Interviewer: The target is a bacterial carboxymuconolactone decarboxylase-like domain-containing protein, with this sequence: MEFTIHTLETAPNASKESLAHAKETFGFIPNLEGIFAEAPALLKGSMTLWDLFETTSFTAIEQQIIYLTANYENSCNYCMAAHSGLAKMIGMSDEDVEALRNGTPMSDKKLQALRHFTQQMVRQRGWVEDNDIEAFMAAGYVKQQVLEVILGIAIKVMHNYTNHVAKTPLDKQFSKNIWSKPDVT

The starting nanobody, numbered sequentially along the chain, is: QVQLQESGGGSVQAGGSLKLSCAASGRLSDNLSLGWFRQAPGQDREFVATILTSGYATYADSVKGRFTISRDNAKNTGYLQMNSLKPEDTAVYYCAASKRLFARRTSDFAYWGQGTQVTVSS

A model of the two together, with the target as the first chain:
């Protein structure tokens, strides 16, 4: 099944405002947003949640850790490539970006606890144990942040699943960070 | 919360240079994006440049290669080095800050300075 990568000209009328916003924000319409435009509610919902997640209590680095962890667990090549670039732009170290891309431990204990908790939430589809929540909070996080991780995961479900269904081609703007999940046989 | 104040504006001949400063009260590093905008009489505010806390910078096409944005998070200060100035660069220049990663529109910026006049004579 092929999905149209919409432009401002081809998009449903209900998607045109959100696509124009994406173009103005990013300087181009990413292929993912072009595909989202087939479903105006999904496009608008995704962009709305993205903006709200930026307002959470997490730092920009922590927000990218949540995104990159979800991308890894869901095996989304498109989102891993895009978010590797974003993480570098905001100043995440090359070591940490590579740890997230390779599934290896991060050296900062607090950030690794965030990564681990996010990983468990995705793998268990929310059925984390009390010990997981306790370990996350003991690392320096609070109850508000337990719930805020869910927001980041929900965003990546929308992105990762769309990319899997639509087989979204990678934009050339993200080509420096091409990724496939490491083989762990 | 941050309060921003620009300085370094003034008059210069075409081809000249000016360096604008943006002093912040509060922690500038809490604002991921620092930007410069300009407004000529009778026009809307126009994006000039942004810089992230990491040093990653983006420029409007009209100033690329002539202007350089920088920031010193430890000194709570941002800068705009303007070289090869043209009369069309004449405007009030505004410093702005945002917590957003992709901040380019005026609506993306939560904090604004008062502006500083730059005048470029032919």
């Amino acid at each position: 099944m092929e999905f149209t990568i919409h432009t401002l000209e081809t998009a449903p009328n209900a998607s045109k405002e959100s696509l124009a916003h994406a173009k103005e924000t990013f300087g181009f319409i990413p292929n993912l947003e072009g595909i989202f435009a087939e479903a105006p509610a999904l496009l608008k919902g995704s962009m709305t949640l993205w903006d709200l997640f930026e307002t959470t209590s997490f730092t920009a680095i922590e927000q990218q850790i949540i995104y990159l962890t979800a991308n890894y667990e869901n095996s989304c090549n498109y989102c891993m490539a895009a978010h590797s670039g974003l993480a570098k732009m905001i100043g995440m170290s090359d070591e940490d970006v590579e740890a997230l891309r390779n599934g290896t431990p991060m050296s900062d204990k607090k950030l690794q606890a965030l990564r681990h908790f996010t990983q468990q939430m995705v793998r268990q589809r929310g059925w984390v144990e009390d010990n997981d929540i306790e370990a996350f909070m003991a690392a320096g996080y609070v109850k508000q942040q337990v719930l805020e991780v869910i927001l980041g995961i929900a965003i990546k479900v929308m992105h990762n699943y769309t990319n899997h269904v639509a087989k979204t081609p990678l934009d050339k703007q993200f080509s420096k960070n091409i990724w496939s999940k490491p083989d762990v046989t | 919360q941050v309060q921003l104040q620009e300085s370094g504006g003034g008059s210069v001949q075409a081809g000249g240079s000016l360096k604008l400063s943006c002093a912040a009260s509060g922690r500038l590093s809490d604002n991921l994006s620092l930007g410069w905008f300009r407004q000529a009489p009778g026009q809307d505010r126009e994006f000039v440049a942004t810089i992230l806390t990491s040093g990653y910078a983006t420029y409007a096409d009209s100033v690329k290669g002539r202007f350089t944005i920088s920031r010193d998070n430890a000194k709570n200060t941002g800068y705009l080095q303007m070289n090869s100035l043209k009369p069309e660069d004449t405007a009030v220049y505004y410093c702005a800050a945002s917590k957003r990663l992709f901040a380019r529109r005026t609506s993306d910026f939560a904090y604004w300075g008062q502006g500083t006049q730059v005048t470029v004579s032919s």

Designer: All structures here, and all verdicts on whether a change strengthens, weakens or maintains binding, come from computation rather than measurement.

Interviewer: What does T53P do in the nanobody's CDR2?

Designer: It is expected to reduce affinity. Thr53 only grazes the target's Ile90, and the mutant has no reliable pose. Proline restricts the backbone, so it may distort the loop.

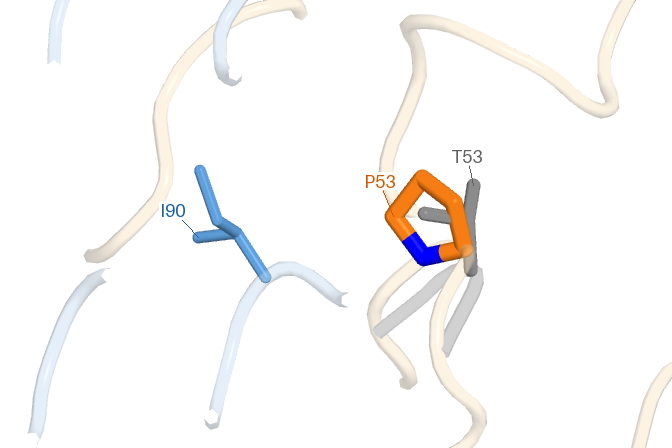
T53P near the target's Ile90, with the old side chain gray, the new one orange and target residues blue. Here and below, any dashes link polar atoms that lie close in one sampled model; only those that persist from model to model count as bonds in the text.

Interviewer: And R104S, in CDR3?

Designer: The predicted effect is negative. Arg104 makes only glancing contact with the target's Glu24, and the serine mutant cannot be placed confidently. A positive charge near that acid may help even without close contact.

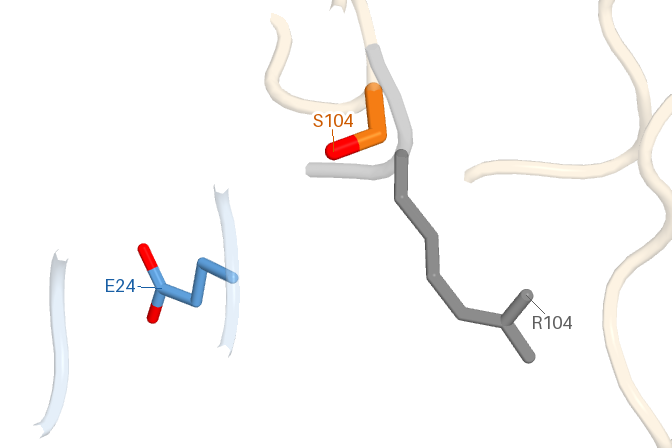
R104S beside the target's Glu24.

Interviewer: What about F102D, also in CDR3?

Designer: That is expected to reduce affinity sharply. Phe102 rests against the target's Thr25, Phe26 and Leu86, a largely nonpolar helical patch. With aspartate, no dependable pose emerges, plausibly because a small charged group covers that patch poorly and is costly to bury.

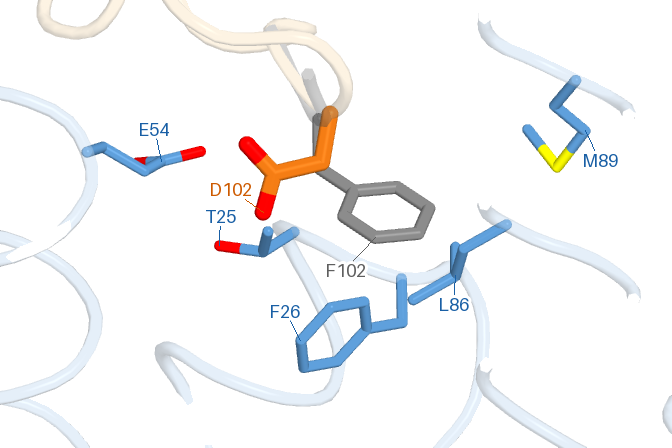
F102D laid onto the earlier pose, with the target's Thr25, Phe26, Glu54, Leu86 and Met89.

Interviewer: How does L52V fare in CDR2?

Designer: Its predicted effect is strongly negative. Leu52 leans on the target's Met89, while the mutant's position is uncertain. Valine is also hydrophobic, but may be too short to reach.

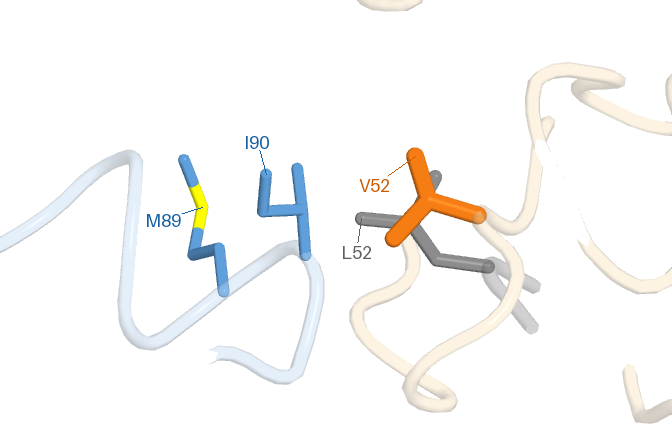
L52V with the target's Met89 and Ile90.

Interviewer: What happens with S54D in the same loop?

Designer: It is expected to reduce affinity greatly. The nanobody's Ser54 hydrogen-bonds to the backbone of the target's Met89 and sits against Ile90. The mutant has no trustworthy pose. Aspartate lacks serine's hydroxyl donor and would put a charge beside nonpolar residues, which could explain the loss.

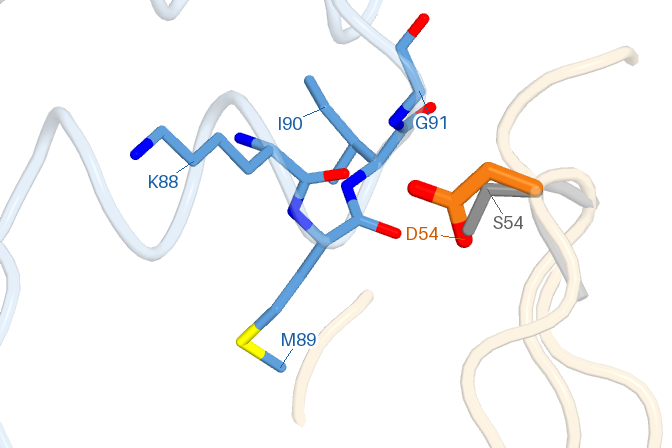
S54D laid onto the earlier pose, with the target's Lys88, Met89, Ile90 and Gly91.

Interviewer: And S54P?

Designer: The predicted effect is also strongly negative, with no clear placement. Proline cannot donate a hydrogen bond to the target's Met89, and it may bend CDR2 out of shape.

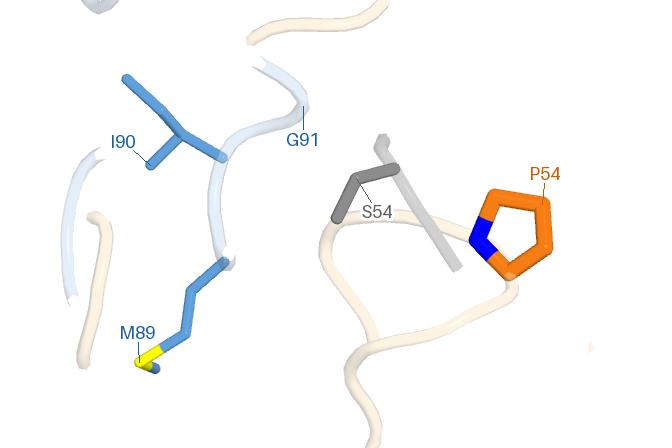
S54P laid onto the earlier pose, with the target's Met89, Ile90 and Gly91.

Interviewer: Back in CDR3, what does F102W do?

Designer: Tryptophan is expected to reduce affinity, though less than aspartate. No convincing pose replaces the fit of Phe102 against the target's Thr25, Phe26 and Leu86. The side chain stays aromatic, but may be too bulky.

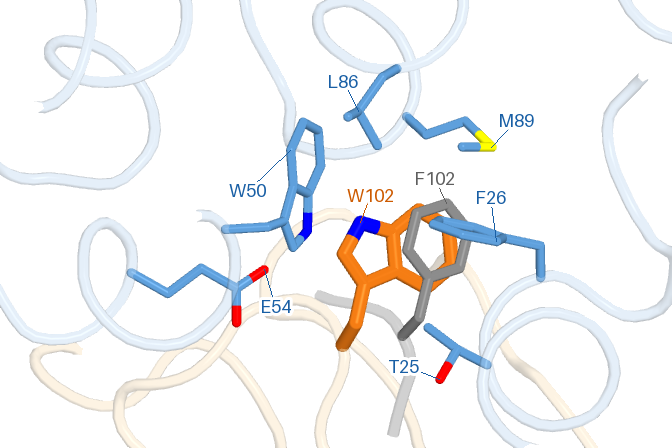
F102W among the target's Thr25, Phe26, Trp50, Leu86 and Met89.

Interviewer: What about Y56V in CDR2?

Designer: The predicted effect is negative, and large. Tyr56 lies against the target's Met89, whereas the mutant gives no settled arrangement. Aromatic rings pair well with methionine, and valine probably offers too little surface.

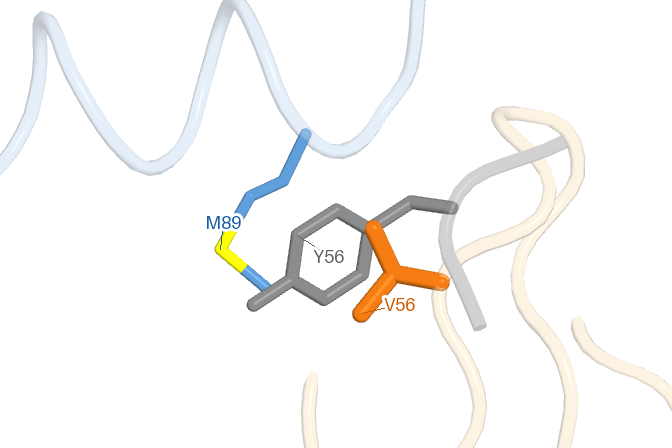
Y56V next to the target's Met89.

Interviewer: How does F102I compare with the running best?

Designer: It is expected to reduce affinity substantially. Phe102 covers the target's Thr25, Phe26 and Leu86, but the isoleucine mutant cannot be positioned reliably. Hydrophobicity alone seems insufficient, suggesting that the flat ring matters.

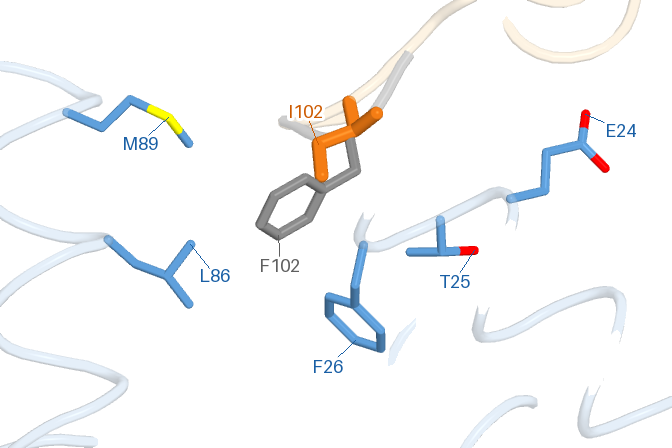
F102I with the target's Glu24, Thr25, Phe26, Leu86 and Met89.

Interviewer: And L101R, next door in CDR3?

Designer: Its predicted effect is heavily negative. Leu101 nestles against the target's Leu86 and Ile90, and its backbone hydrogen-bonds to the target's Glu54. The mutant's pose is unresolved, perhaps because a long charged side chain suits that nonpolar surface poorly.

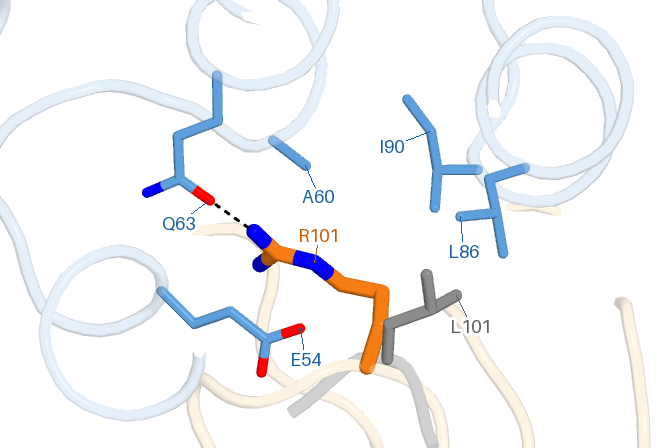
L101R with the target's Glu54, Ala60, Gln63, Leu86 and Ile90.

Interviewer: What does S54E do in CDR2?

Designer: It is expected to reduce affinity markedly, and it leaves no credible pose. Like aspartate, glutamate presumably cannot reproduce serine's bond to the target's Met89 backbone, and it adds both bulk and charge beside Ile90.

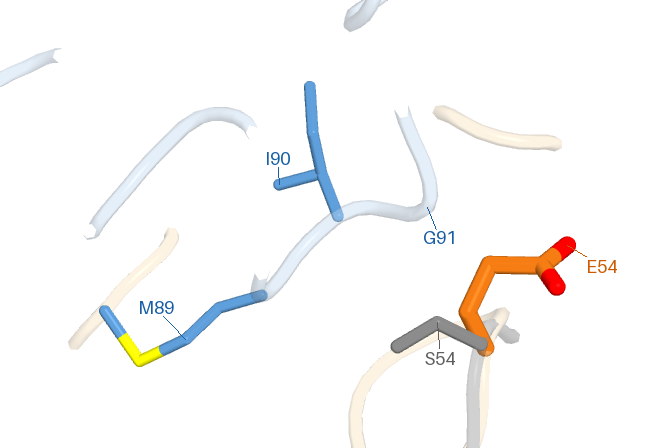
S54E near the target's Met89, Ile90 and Gly91.

Interviewer: What about L101I?

Designer: This is expected to enhance affinity, and the mutant becomes the running best. Ile101 keeps the backbone bond to the target's Glu54 and the contact with Ile90, but gives up Leu86. Elsewhere, the nanobody's Arg105 gains packing against the target's His21. Isoleucine remains nonpolar but branches closer to the backbone, which may seat CDR3 more favorably.

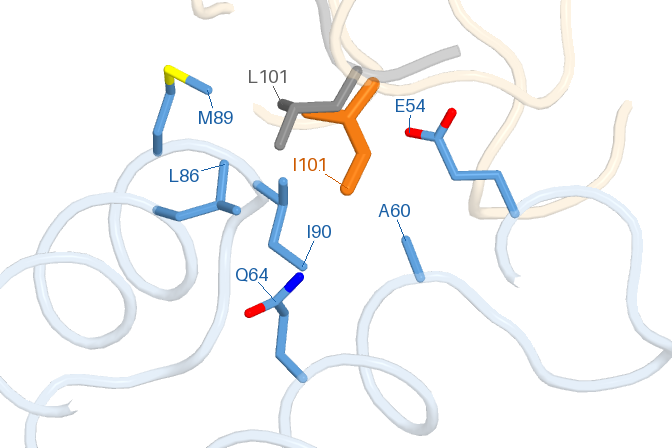
L101I with the target's Glu54, Ala60, Leu86, Met89 and Ile90.

Interviewer: On that background, what does R104K do?

Designer: The predicted effect is positive, so it joins L101I in the running best. Lysine, like arginine, only brushes the target's Glu24, so the contacts do not explain the gain. Keeping the charge may be why it is tolerated where serine is not.

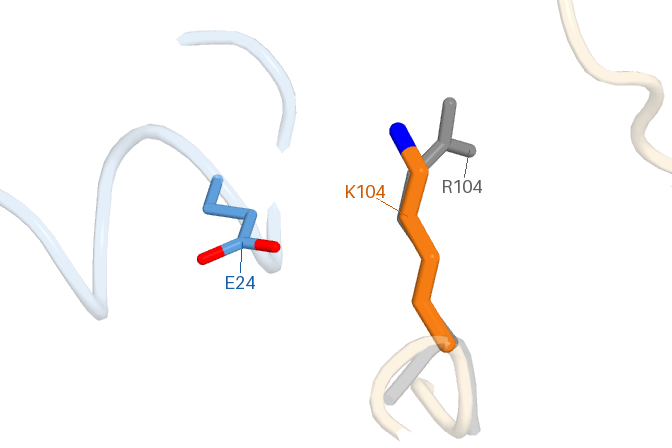
R104K beside the target's Glu24.

Interviewer: And R100H, also in CDR3?

Designer: It is expected to enhance affinity and is carried forward too. In the running best, Arg100 lies against the target's Asp51 and Glu54, with a salt bridge to Asp51. His100 still touches both, but trades the salt bridge for a hydrogen bond to Glu54. The nanobody's Lys99 also loses its hydrogen bond to the target's Thr56 backbone. A compact polar ring may fit here well enough to outweigh those losses.

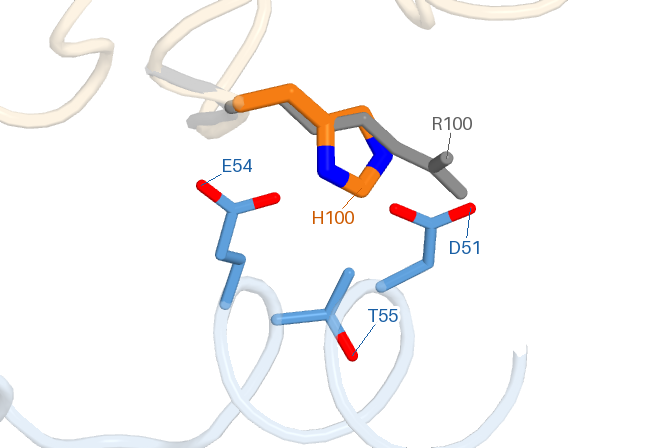
R100H with the target's Asp51, Glu54 and Thr55.

Interviewer: How does S54T fare?

Designer: The predicted effect is negative, so serine stays. Threonine preserves the bond to the target's Met89 backbone and the contact with Ile90. However, the nanobody's Leu52 loses a contact with Ile90 that it has in the running best. The extra methyl group may nudge CDR2 aside.

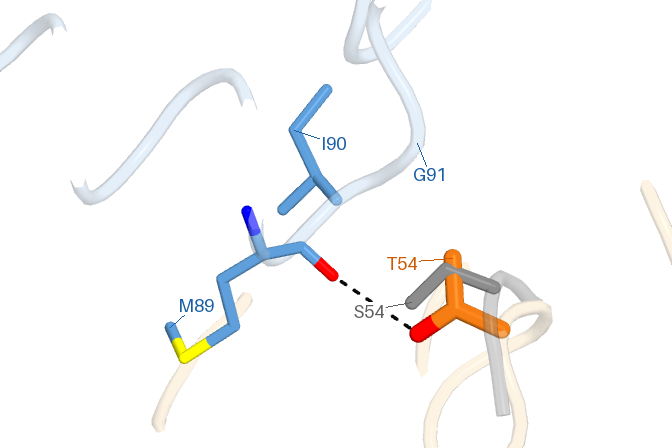
S54T near the target's Met89, Ile90 and Gly91.

Interviewer: What happens with F102N?

Designer: It is expected to reduce affinity considerably. In the running best, Phe102 reaches the target's Met89 as well as Thr25, Phe26 and Leu86. Asn102 retains only Thr25 and Phe26, suggesting that a small polar side chain cannot span the patch.

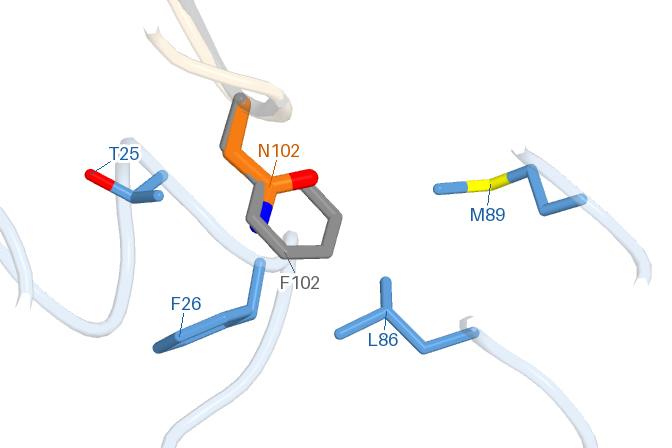
F102N with the target's Thr25, Phe26, Leu86 and Met89.

Interviewer: And F102I, with the CDR3 replacements now in place?

Designer: The predicted effect is again strongly negative. Where phenylalanine bridges the target's Thr25, Phe26, Leu86 and Met89, isoleucine yields no reliable pose. The preference for the ring appears to hold in both backgrounds.

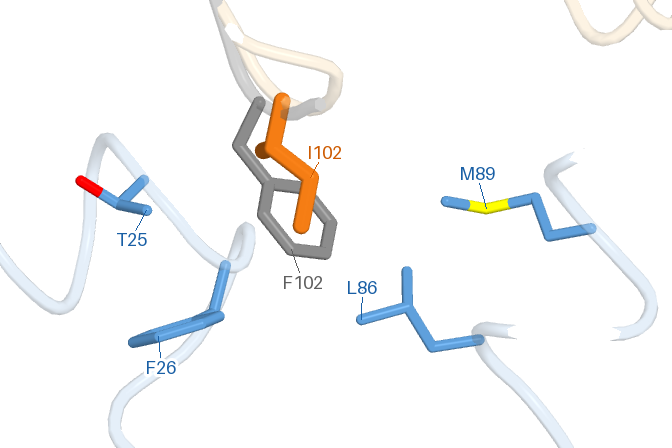
F102I among the target's Thr25, Phe26, Leu86 and Met89.

Interviewer: Which design comes out best overall?

Designer: The mutant combining R100H, L101I and R104K. It is expected to enhance affinity greatly over the start, although its modelled interface is only moderately certain. Its sequence is: QVQLQESGGGSVQAGGSLKLSCAASGRLSDNLSLGWFRQAPGQDREFVATILTSGYATYADSVKGRFTISRDNAKNTGYLQMNSLKPEDTAVYYCAASKHIFAKRTSDFAYWGQGTQVTVSS

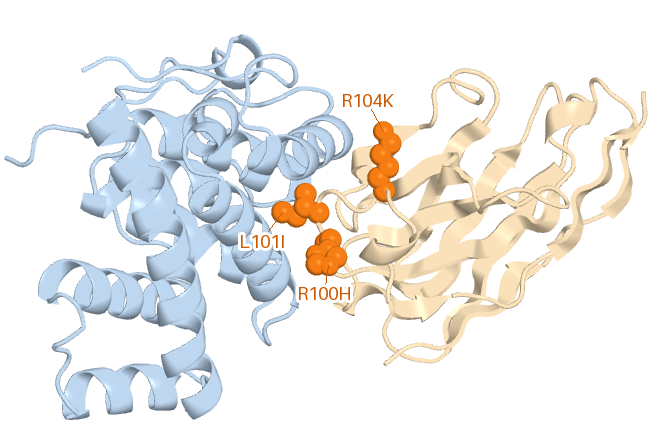
The final complex, with the target pale blue, the nanobody pale orange and the side chains that differ from the start as orange spheres.

Interviewer: So what does this target want from a binder?

Designer: The predictions favor close-fitting nonpolar cover for the target's Phe26, Leu86, Met89 and Ile90, with polar contacts alongside.

In CDR3, they favor phenylalanine at 102, isoleucine at 101 and histidine at 100, facing the target's Asp51 and Glu54. Lysine is preferred at 104. Arg105 hydrogen-bonds to the target's His21 and forms a salt bridge with Glu24, while Leu32 in CDR1 touches the target's Ala60 and Ile90, but neither nanobody position is varied here.

In CDR2, they favor leucine at 52 and tyrosine at 56 against the target's Met89, with a small serine at 54 bonding to its backbone.

They disfavor proline at 53 or 54, acids or extra bulk at 54, valine at 52 or 56, arginine at 101, serine at 104, and every replacement tried for Phe102. Even conservative replacements go both ways, so side-chain shape appears to matter alongside chemical class.